# Nanobody design against the PTS system glucose-specific IIA component

The target was the PTS system glucose-specific IIA component from Bacillota.

Target sequence: MFGLFKKKEVIKEVMVNAICEGLVVPIEQVPDRVFANKTLGDGVGFILDQDTIFAPCDGEIIMLAGTYHALGLRLKNGAEILIHIGLDTVYLNGQGLKPKVKKGDFVKQGQQLLEIDRRLMKEKKIDLTTPLLLTTNEEYRLTMIKNNGTVNIIHEPILKIERI

Starting nanobody, numbered sequentially along the chain: EVQLVESGGGLVQPGGSLTLSCAASGFTFRYSPMAWYRQAPGKKRELVAGINRFGATEYMDSVKGRFTISRDNAKNSVYLQMNSLRAEDTAVYYCARPKSKLTYEYDTVKSWGQGTLVTVSS

Co-folded model of the target and the binder:
């Protein structure tokens, strides 16, 4: 009964901020058919101008791929989001990706999640376009705040995710 | 119709090995997490191992280093390699399809197989 001493308010909506300075683009413009067709969920793509991926909201790290190319975050309202670092980055086998968190960690918006060796990525010609997706789309809906344009700070709201 | 069909169970001595297989059909296997659960007599069904599309794996503490989950998306199959088996590993093992695309939570399992019995006994 962990919720008994701190009565759990029904949090219906969560603001999801940028993960990095750079650009945000519509998910349809991510050059990977699985992401662009929303096969795993709706969301946005980030074009990264920094070496660090930051937590876009408070939550729990519920998944970290063994090759560090993907992580999952459970939001305060129970929604699950996927952050997929770059495209085809599973094939790096963890090279150039350094997690700052592990599964089970609770994170706050703006906390460092993962560092990217951008020099290595440029050398290997890796597309660092980074999808962020709502994967629990049967129980939660997503409202776009900003799906196209420049992101100058990581506190900038990008999505709203709410319980249906 | 979703079907999960386990095979590979049997009787094995302590310290032995078995490989369990689960053939899946009726859903888009390559995008779904898959898990192995087990249930010993009189006990609750518990997660043994899970694997998702991104290769993230999870193991219960008592099987870490002894069991390995893997998947073959071309064959729509998930496997559990069980090494250094102990008497306490005796259970019916179930293939499971969780609701989440990312995790393996018991209470949200959408589909279960019929199970395959593993008996570890001298």
């Amino acid at each position: 009964m962990f919720g008994l001493f701190k009565k759990k308010e029904v949090i219906k909506e969560v603001m999801v901020n940028a993960i990095c300075e750079g650009l945000v683009v519509p998910i349809e413009q991510v050059p990977d058919r699985v992401f662009a067709n929303k096969t795993l969920g709706d969301g946005v793509g980030f074009i990264l101008d920094q070496d660090t991926i930051f937590a876009p909201c408070d939550g729990e790290i519920i998944m970290l791929a063994g090759t560090y190319h993907a992580l999952g975050l459970r939001l305060k309202n129970g929604a699950e989001i996927l952050i997929h670092i770059g495209l085809d980055t599973v094939y790096l086998n963890g090279q150039g990706l350094k997690p700052k968190v592990k599964k089970g960690d609770f994170v706050k918006q703006g906390q460092q999640l993962l560092e990217i060796d951008r020099r290595l990525m440029k050398e290997k010609k890796i597309d660092l376009t980074t999808p962020l997706l709502l994967t629990t789309n049967e129980e939660y809906r997503l409202t776009m705040i900003k799906n196209n344009g420049t992101v100058n700070i990581i506190h900038e709201p990008i999505l709203k995710i709410e319980r249906i | 119709e979703v079907q999960l069909v386990e095979s590979g169970g049997g009787l094995v001595q302590p310290g032995g090995s078995l490989t369990l297989s689960c053939a899946a059909s009726g859903f888009t296997f390559r995008y779904s997490p898959m898990a192995w659960y087990r249930q010993a007599p009189g006990k609750k069904r518990e997660l043994v191992a899970g694997i998702n599309r991104f290769g993230a794996t999870e193991y219960m503490d008592s099987v870490k280093g002894r069991f390995t989950i893997s998947r073959d998306n071309a064959k729509n199959s998930v496997y559990l390699q069980m090494n250094s088996l102990r008497a306490e590993d005796t259970a019916v093992y179930y293939c499971a399809r969780p609701k989440s695309k990312l995790t393996y939570e018991y209470d949200t399992v959408k589909s279960w197989g019929q199970g395959t019995l593993v008996t570890v006994s001298s």

Every structure and binding outcome here came from computation, and none was measured.

## CDR1 and CDR3 at the target's strands and loops

Here's my read on Y31F/K101L/L102F/D107E: probably a gain in predicted affinity, making it the reference, the best design so far. Binder L102 had touched target I62, M63 and L82; F102 kept those and added G72, E80, I81 and T135, suggesting that the ring covered these strands more fully. Binder F31 added target V34 to T39 and L40.

Binder L101 gave up lysine's hydrogen bonds to target N137 and the L40 backbone, but lay against L40 and T135. Position 107 made no lasting contact either way, and binder F54 lost target L40 and H84. No single change could take the credit.

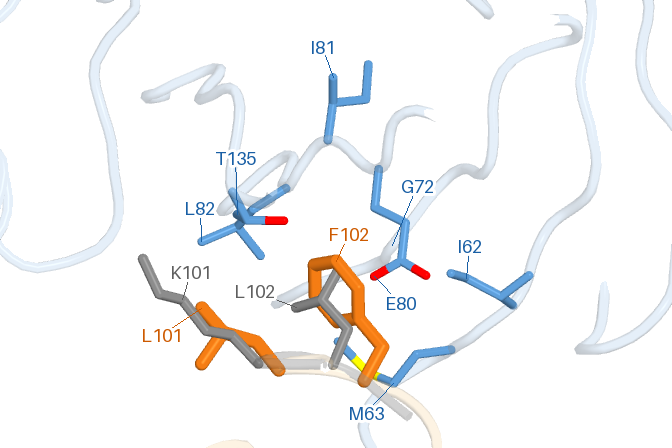
L102F and K101L near target I62, M63, L82 and T135, with old side chains gray, new ones orange and target residues blue. The close-ups each come from a single predicted structure, whose polar contacts are dashed; the text counts only contacts that most of the models share.

## CDR2 and neighboring CDR1

N52Y was predicted to render the binder far less potent at binding than the reference. Binder N52 had only grazed target M63, and the tyrosine candidate could not be placed reliably. I suspected there was too little room for a ring.

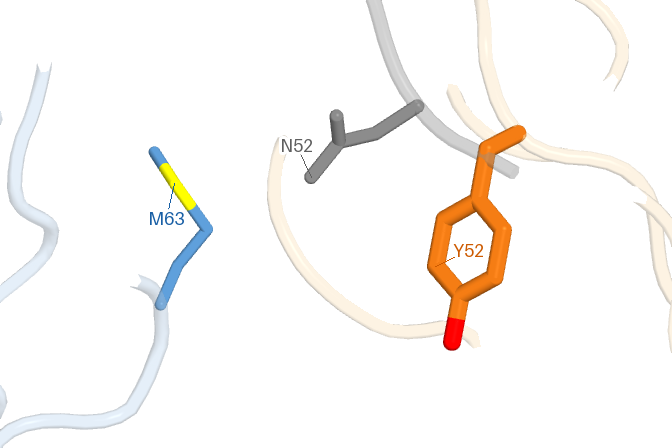
N52Y beside target M63.

Under F54Y, predicted affinity went down sharply. Binder F54 had rested on target M63, A70 and L82, whereas Y54 met A65 and H69. Binder R53 also lost target L40, and binder A56 lost target M63. The added hydroxyl may have suited that nonpolar patch poorly, shifting the loop.

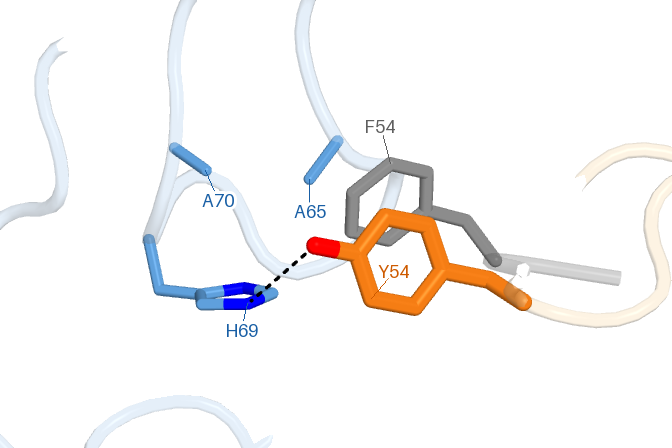
F54Y near target A65, H69 and A70, with the old binder laid onto the new pose.

My read on R53M was a probable gain in modelled affinity, and it became the reference. Both side chains leaned on target L40, so no new contact explained it. Methionine plausibly served that leucine without bringing a charge alongside it.

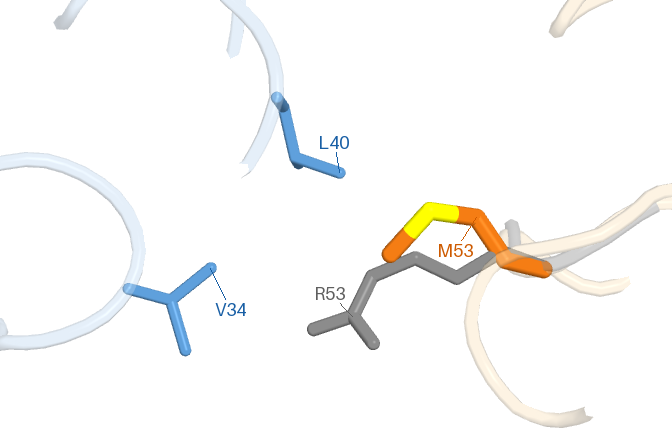
R53M near target V34 and L40.

R30E left the binder about equally potent in predicted binding and was not kept. Neither side chain at this CDR1 position held on to the target, which probably explained why reversing the charge mattered so little.

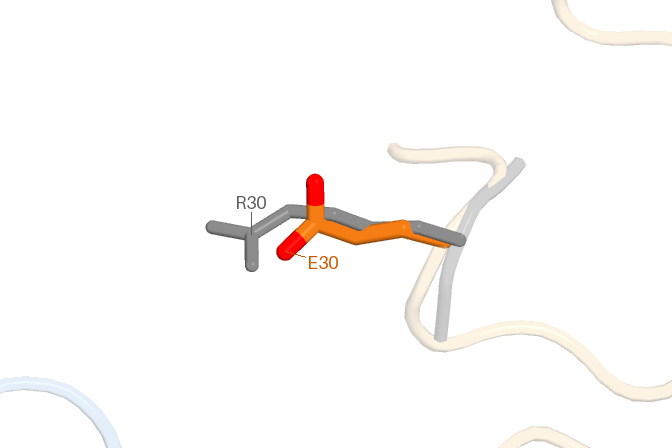
R30E, with no target residue close enough to draw.

With F54I, computed affinity fell steeply. No dependable binding geometry emerged. My inference was that a shorter, branched side chain could not replace the flat ring against target M63, A70 and L82, despite being hydrophobic.

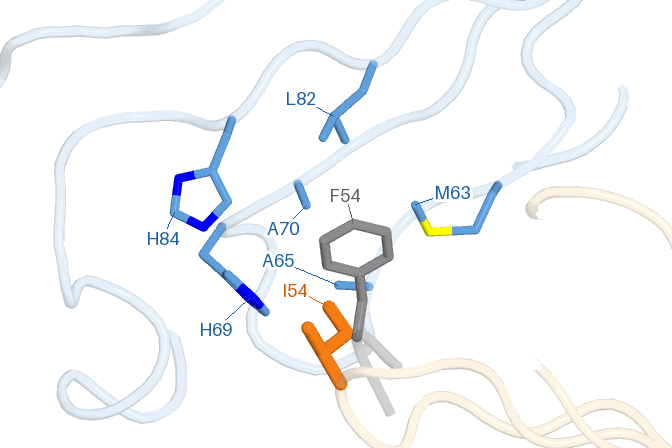
F54I laid onto the earlier design's pose, near target M63, A70 and L82.

## CDR3 and its partner loops

Here's my read on E105D: probably no real difference in predicted affinity, so the reference stood. Binder E105 had formed a salt bridge with target R74, which the shorter aspartate lost. That pairing apparently contributed little.

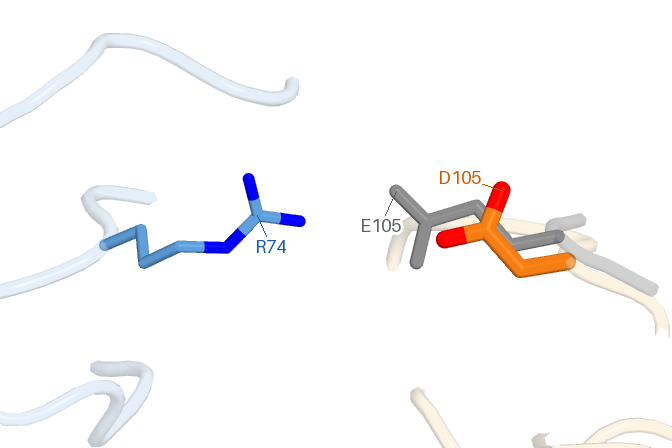
E105D beside target R74.

M53I/E58D/K99N/F102L was expected to make the binder less potent at binding than the reference. Binder I53 lost target L40, N99 lost lysine's salt bridges to target E138 and E139, and L102 no longer reached target G72, I81 or T135. Binder D58 preserved the bridge to target K103.

Elsewhere, binder N52 gained target M63 and binder F54 gained target A65 and H69, while binder A56 and T103 lost target M63 and I62, respectively. Reduced packing and lost charge pairs could both have contributed.

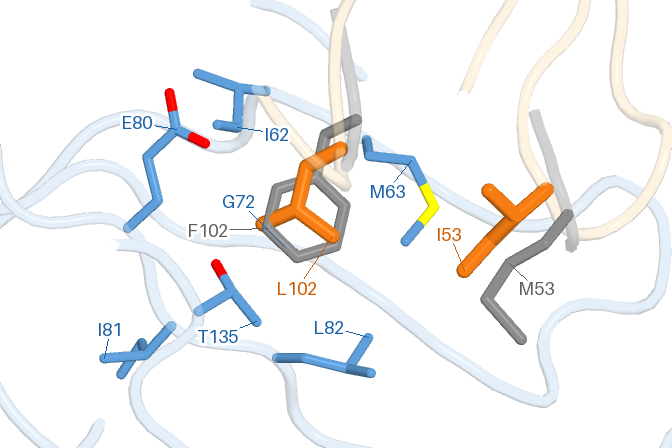
F102L and M53I, with target residues including I62, M63, I81 and L82.

Under F31Y/M53F/K99A/F102L, modelled affinity dropped a long way. Binder positions 31 and 53 kept their partners, but A99 lost target E138 and E139, and L102 retained only target I62 and M63. Binder F54 picked up target H69 and H84, while binder A56 lost target M63. Thinner coverage of the strands was again a suspect, though not isolated.

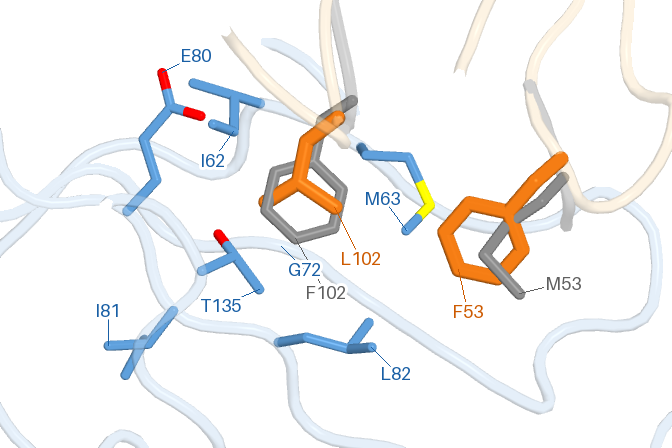
F102L and M53F, with target residues including I62, M63 and L82.

I read N52P/F54Y/E58R/F102E as a probable large loss in predicted affinity. The complex was too uncertain for me to trace contacts. F54Y had already done badly alone; beyond that, binder R58 might have repelled target K103, proline might have distorted CDR2, and binder E102 would have put charge on a largely nonpolar patch.

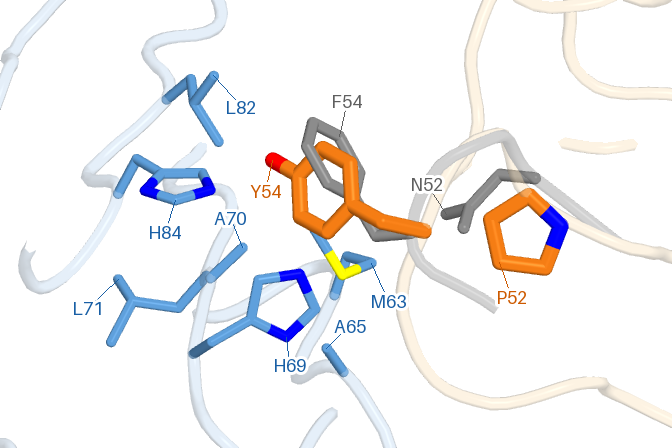
F54Y and N52P laid onto the earlier design's pose, near target M63, A70 and L82.

F31I/N52M/S100N/F102H rendered the binder far less potent in computed binding. It had no reliable placement on the target. The changes put at risk binder S100's hydrogen bond to target E80 and the packing of binder F31 and F102, but I could not divide the blame.

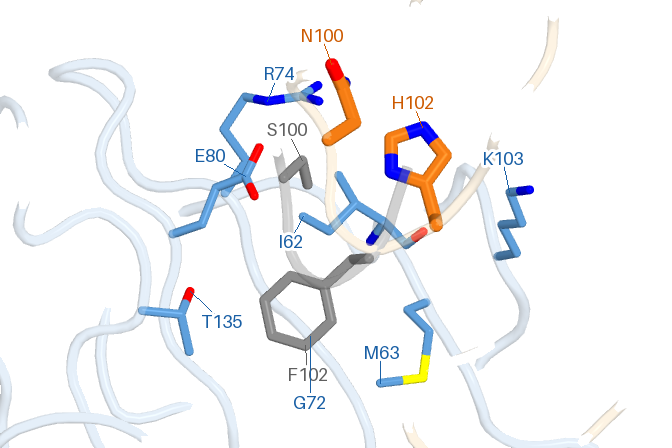
F102H and S100N near target I62, M63, R74 and E80.

Under F102Q, predicted affinity plunged. This single change was enough to leave the binding geometry unresolved. Polar, flexible glutamine was presumably a poor substitute for a ring spread across target I62, M63, I81 and L82.

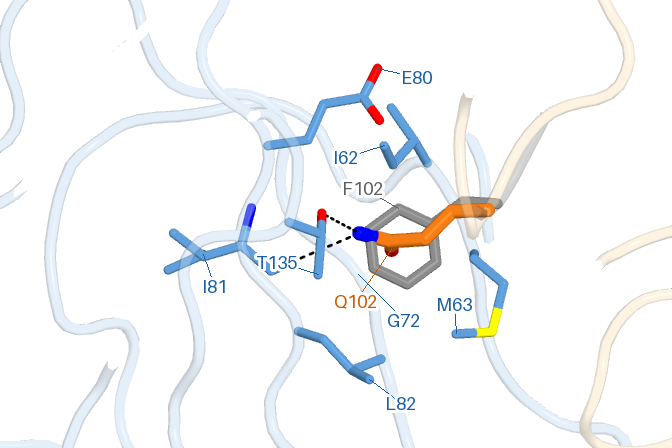
F102Q near target I62, M63, I81 and L82.

## CDR2 beside target M63

Here's my read on A56V: probably a gain in computed affinity, and it was carried forward as the reference. Binder A56 had touched only target M63, while valine also reached A65. Its two extra methyl groups likely filled spare room beside the hydrophobic patch.

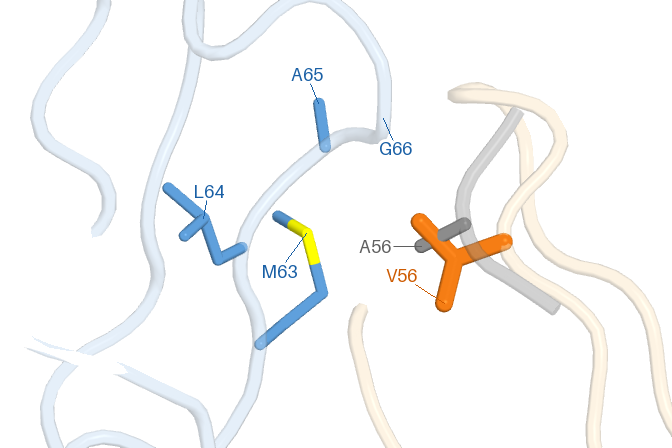
A56V near target M63, L64, A65 and G66.

## Around target T135 to E139

K99R was predicted to leave the binder about equally potent at binding, so lysine stayed. Both side chains formed a salt bridge with target E139, suggesting that either positive group would serve.

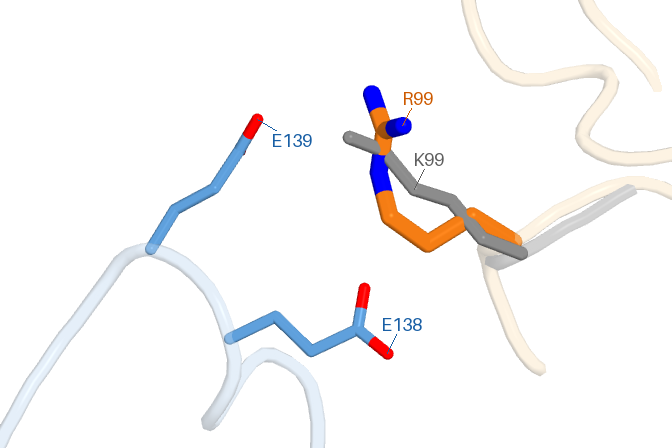
K99R near target E138 and E139.

With L101H, expected affinity went far down. Leucine and histidine both touched target T135, so the contacts did not explain the loss. Possibly a rigid, polar ring fitted less comfortably than an aliphatic chain.

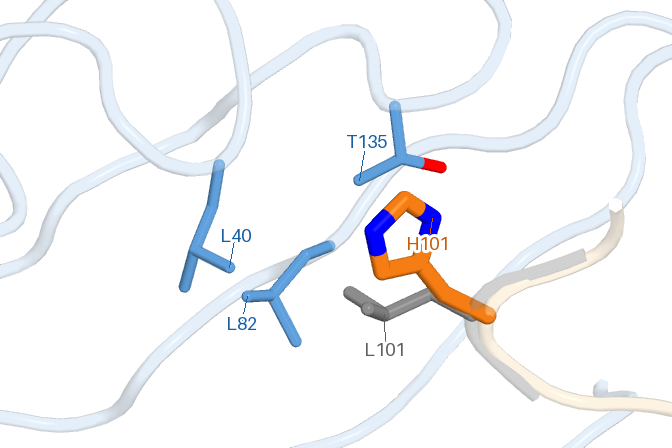
L101H near target L40, L82 and T135.

My read on F54W/K99R/F102V/K110N was a probable large loss in predicted affinity. No trustworthy complex emerged. The candidate enlarged one binder ring, removed another, and took away the charge that paired binder K110 with target E138. K99R had made little difference alone, so I suspected the other changes.

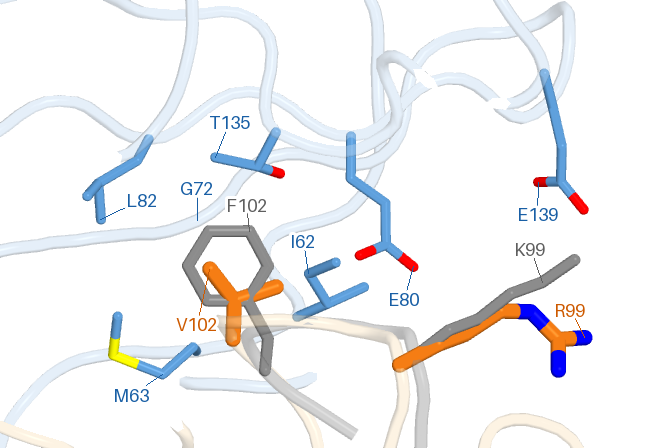
F102V and K99R near target I62, M63, L82 and E139.

## The whole interface

The best design was the A56V candidate, carrying Y31F/R53M/A56V/K101L/L102F/D107E. It was predicted to bind far better than the start, with a confidently modelled interface.

Final sequence: EVQLVESGGGLVQPGGSLTLSCAASGFTFRFSPMAWYRQAPGKKRELVAGINMFGVTEYMDSVKGRFTISRDNAKNSVYLQMNSLRAEDTAVYYCARPKSLFTYEYETVKSWGQGTLVTVSS

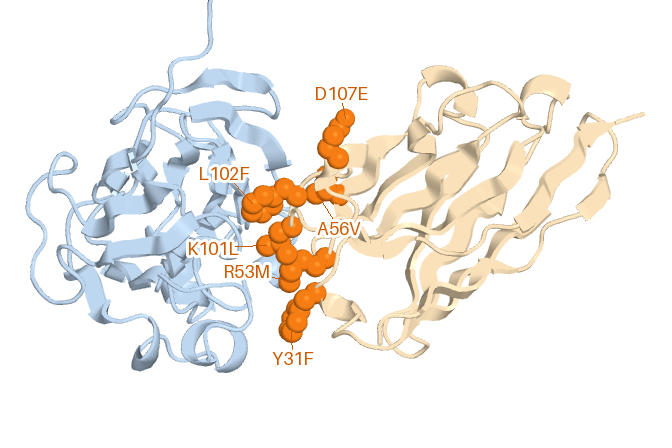
The final complex, with the target pale blue, the binder pale orange and side chains that differ from the start as orange spheres.

The predictions favored closely fitted hydrophobic coverage of target I62, M63, A70 and L82, carried by phenylalanines at binder positions 54 and 102. Around those rings, they favored methionine at 53 against target L40 and valine at 56 against target M63 and A65. Binder F31 and L101 supplied further nonpolar contacts, though their advantage over the starting residues was never isolated.

Polar contacts completed the interface: binder E58, K99, E105 and K110 paired with target K103, E139, R74 and E138, respectively, and binder S100 hydrogen-bonded to target E80. Conservative changes at binder positions 99 and 105 made little predicted difference.

On the binder, the predictions argued against tyrosine at 52, tyrosine or isoleucine at 54, histidine at 101, and polar or smaller replacements at 102, where only glutamine was tested alone.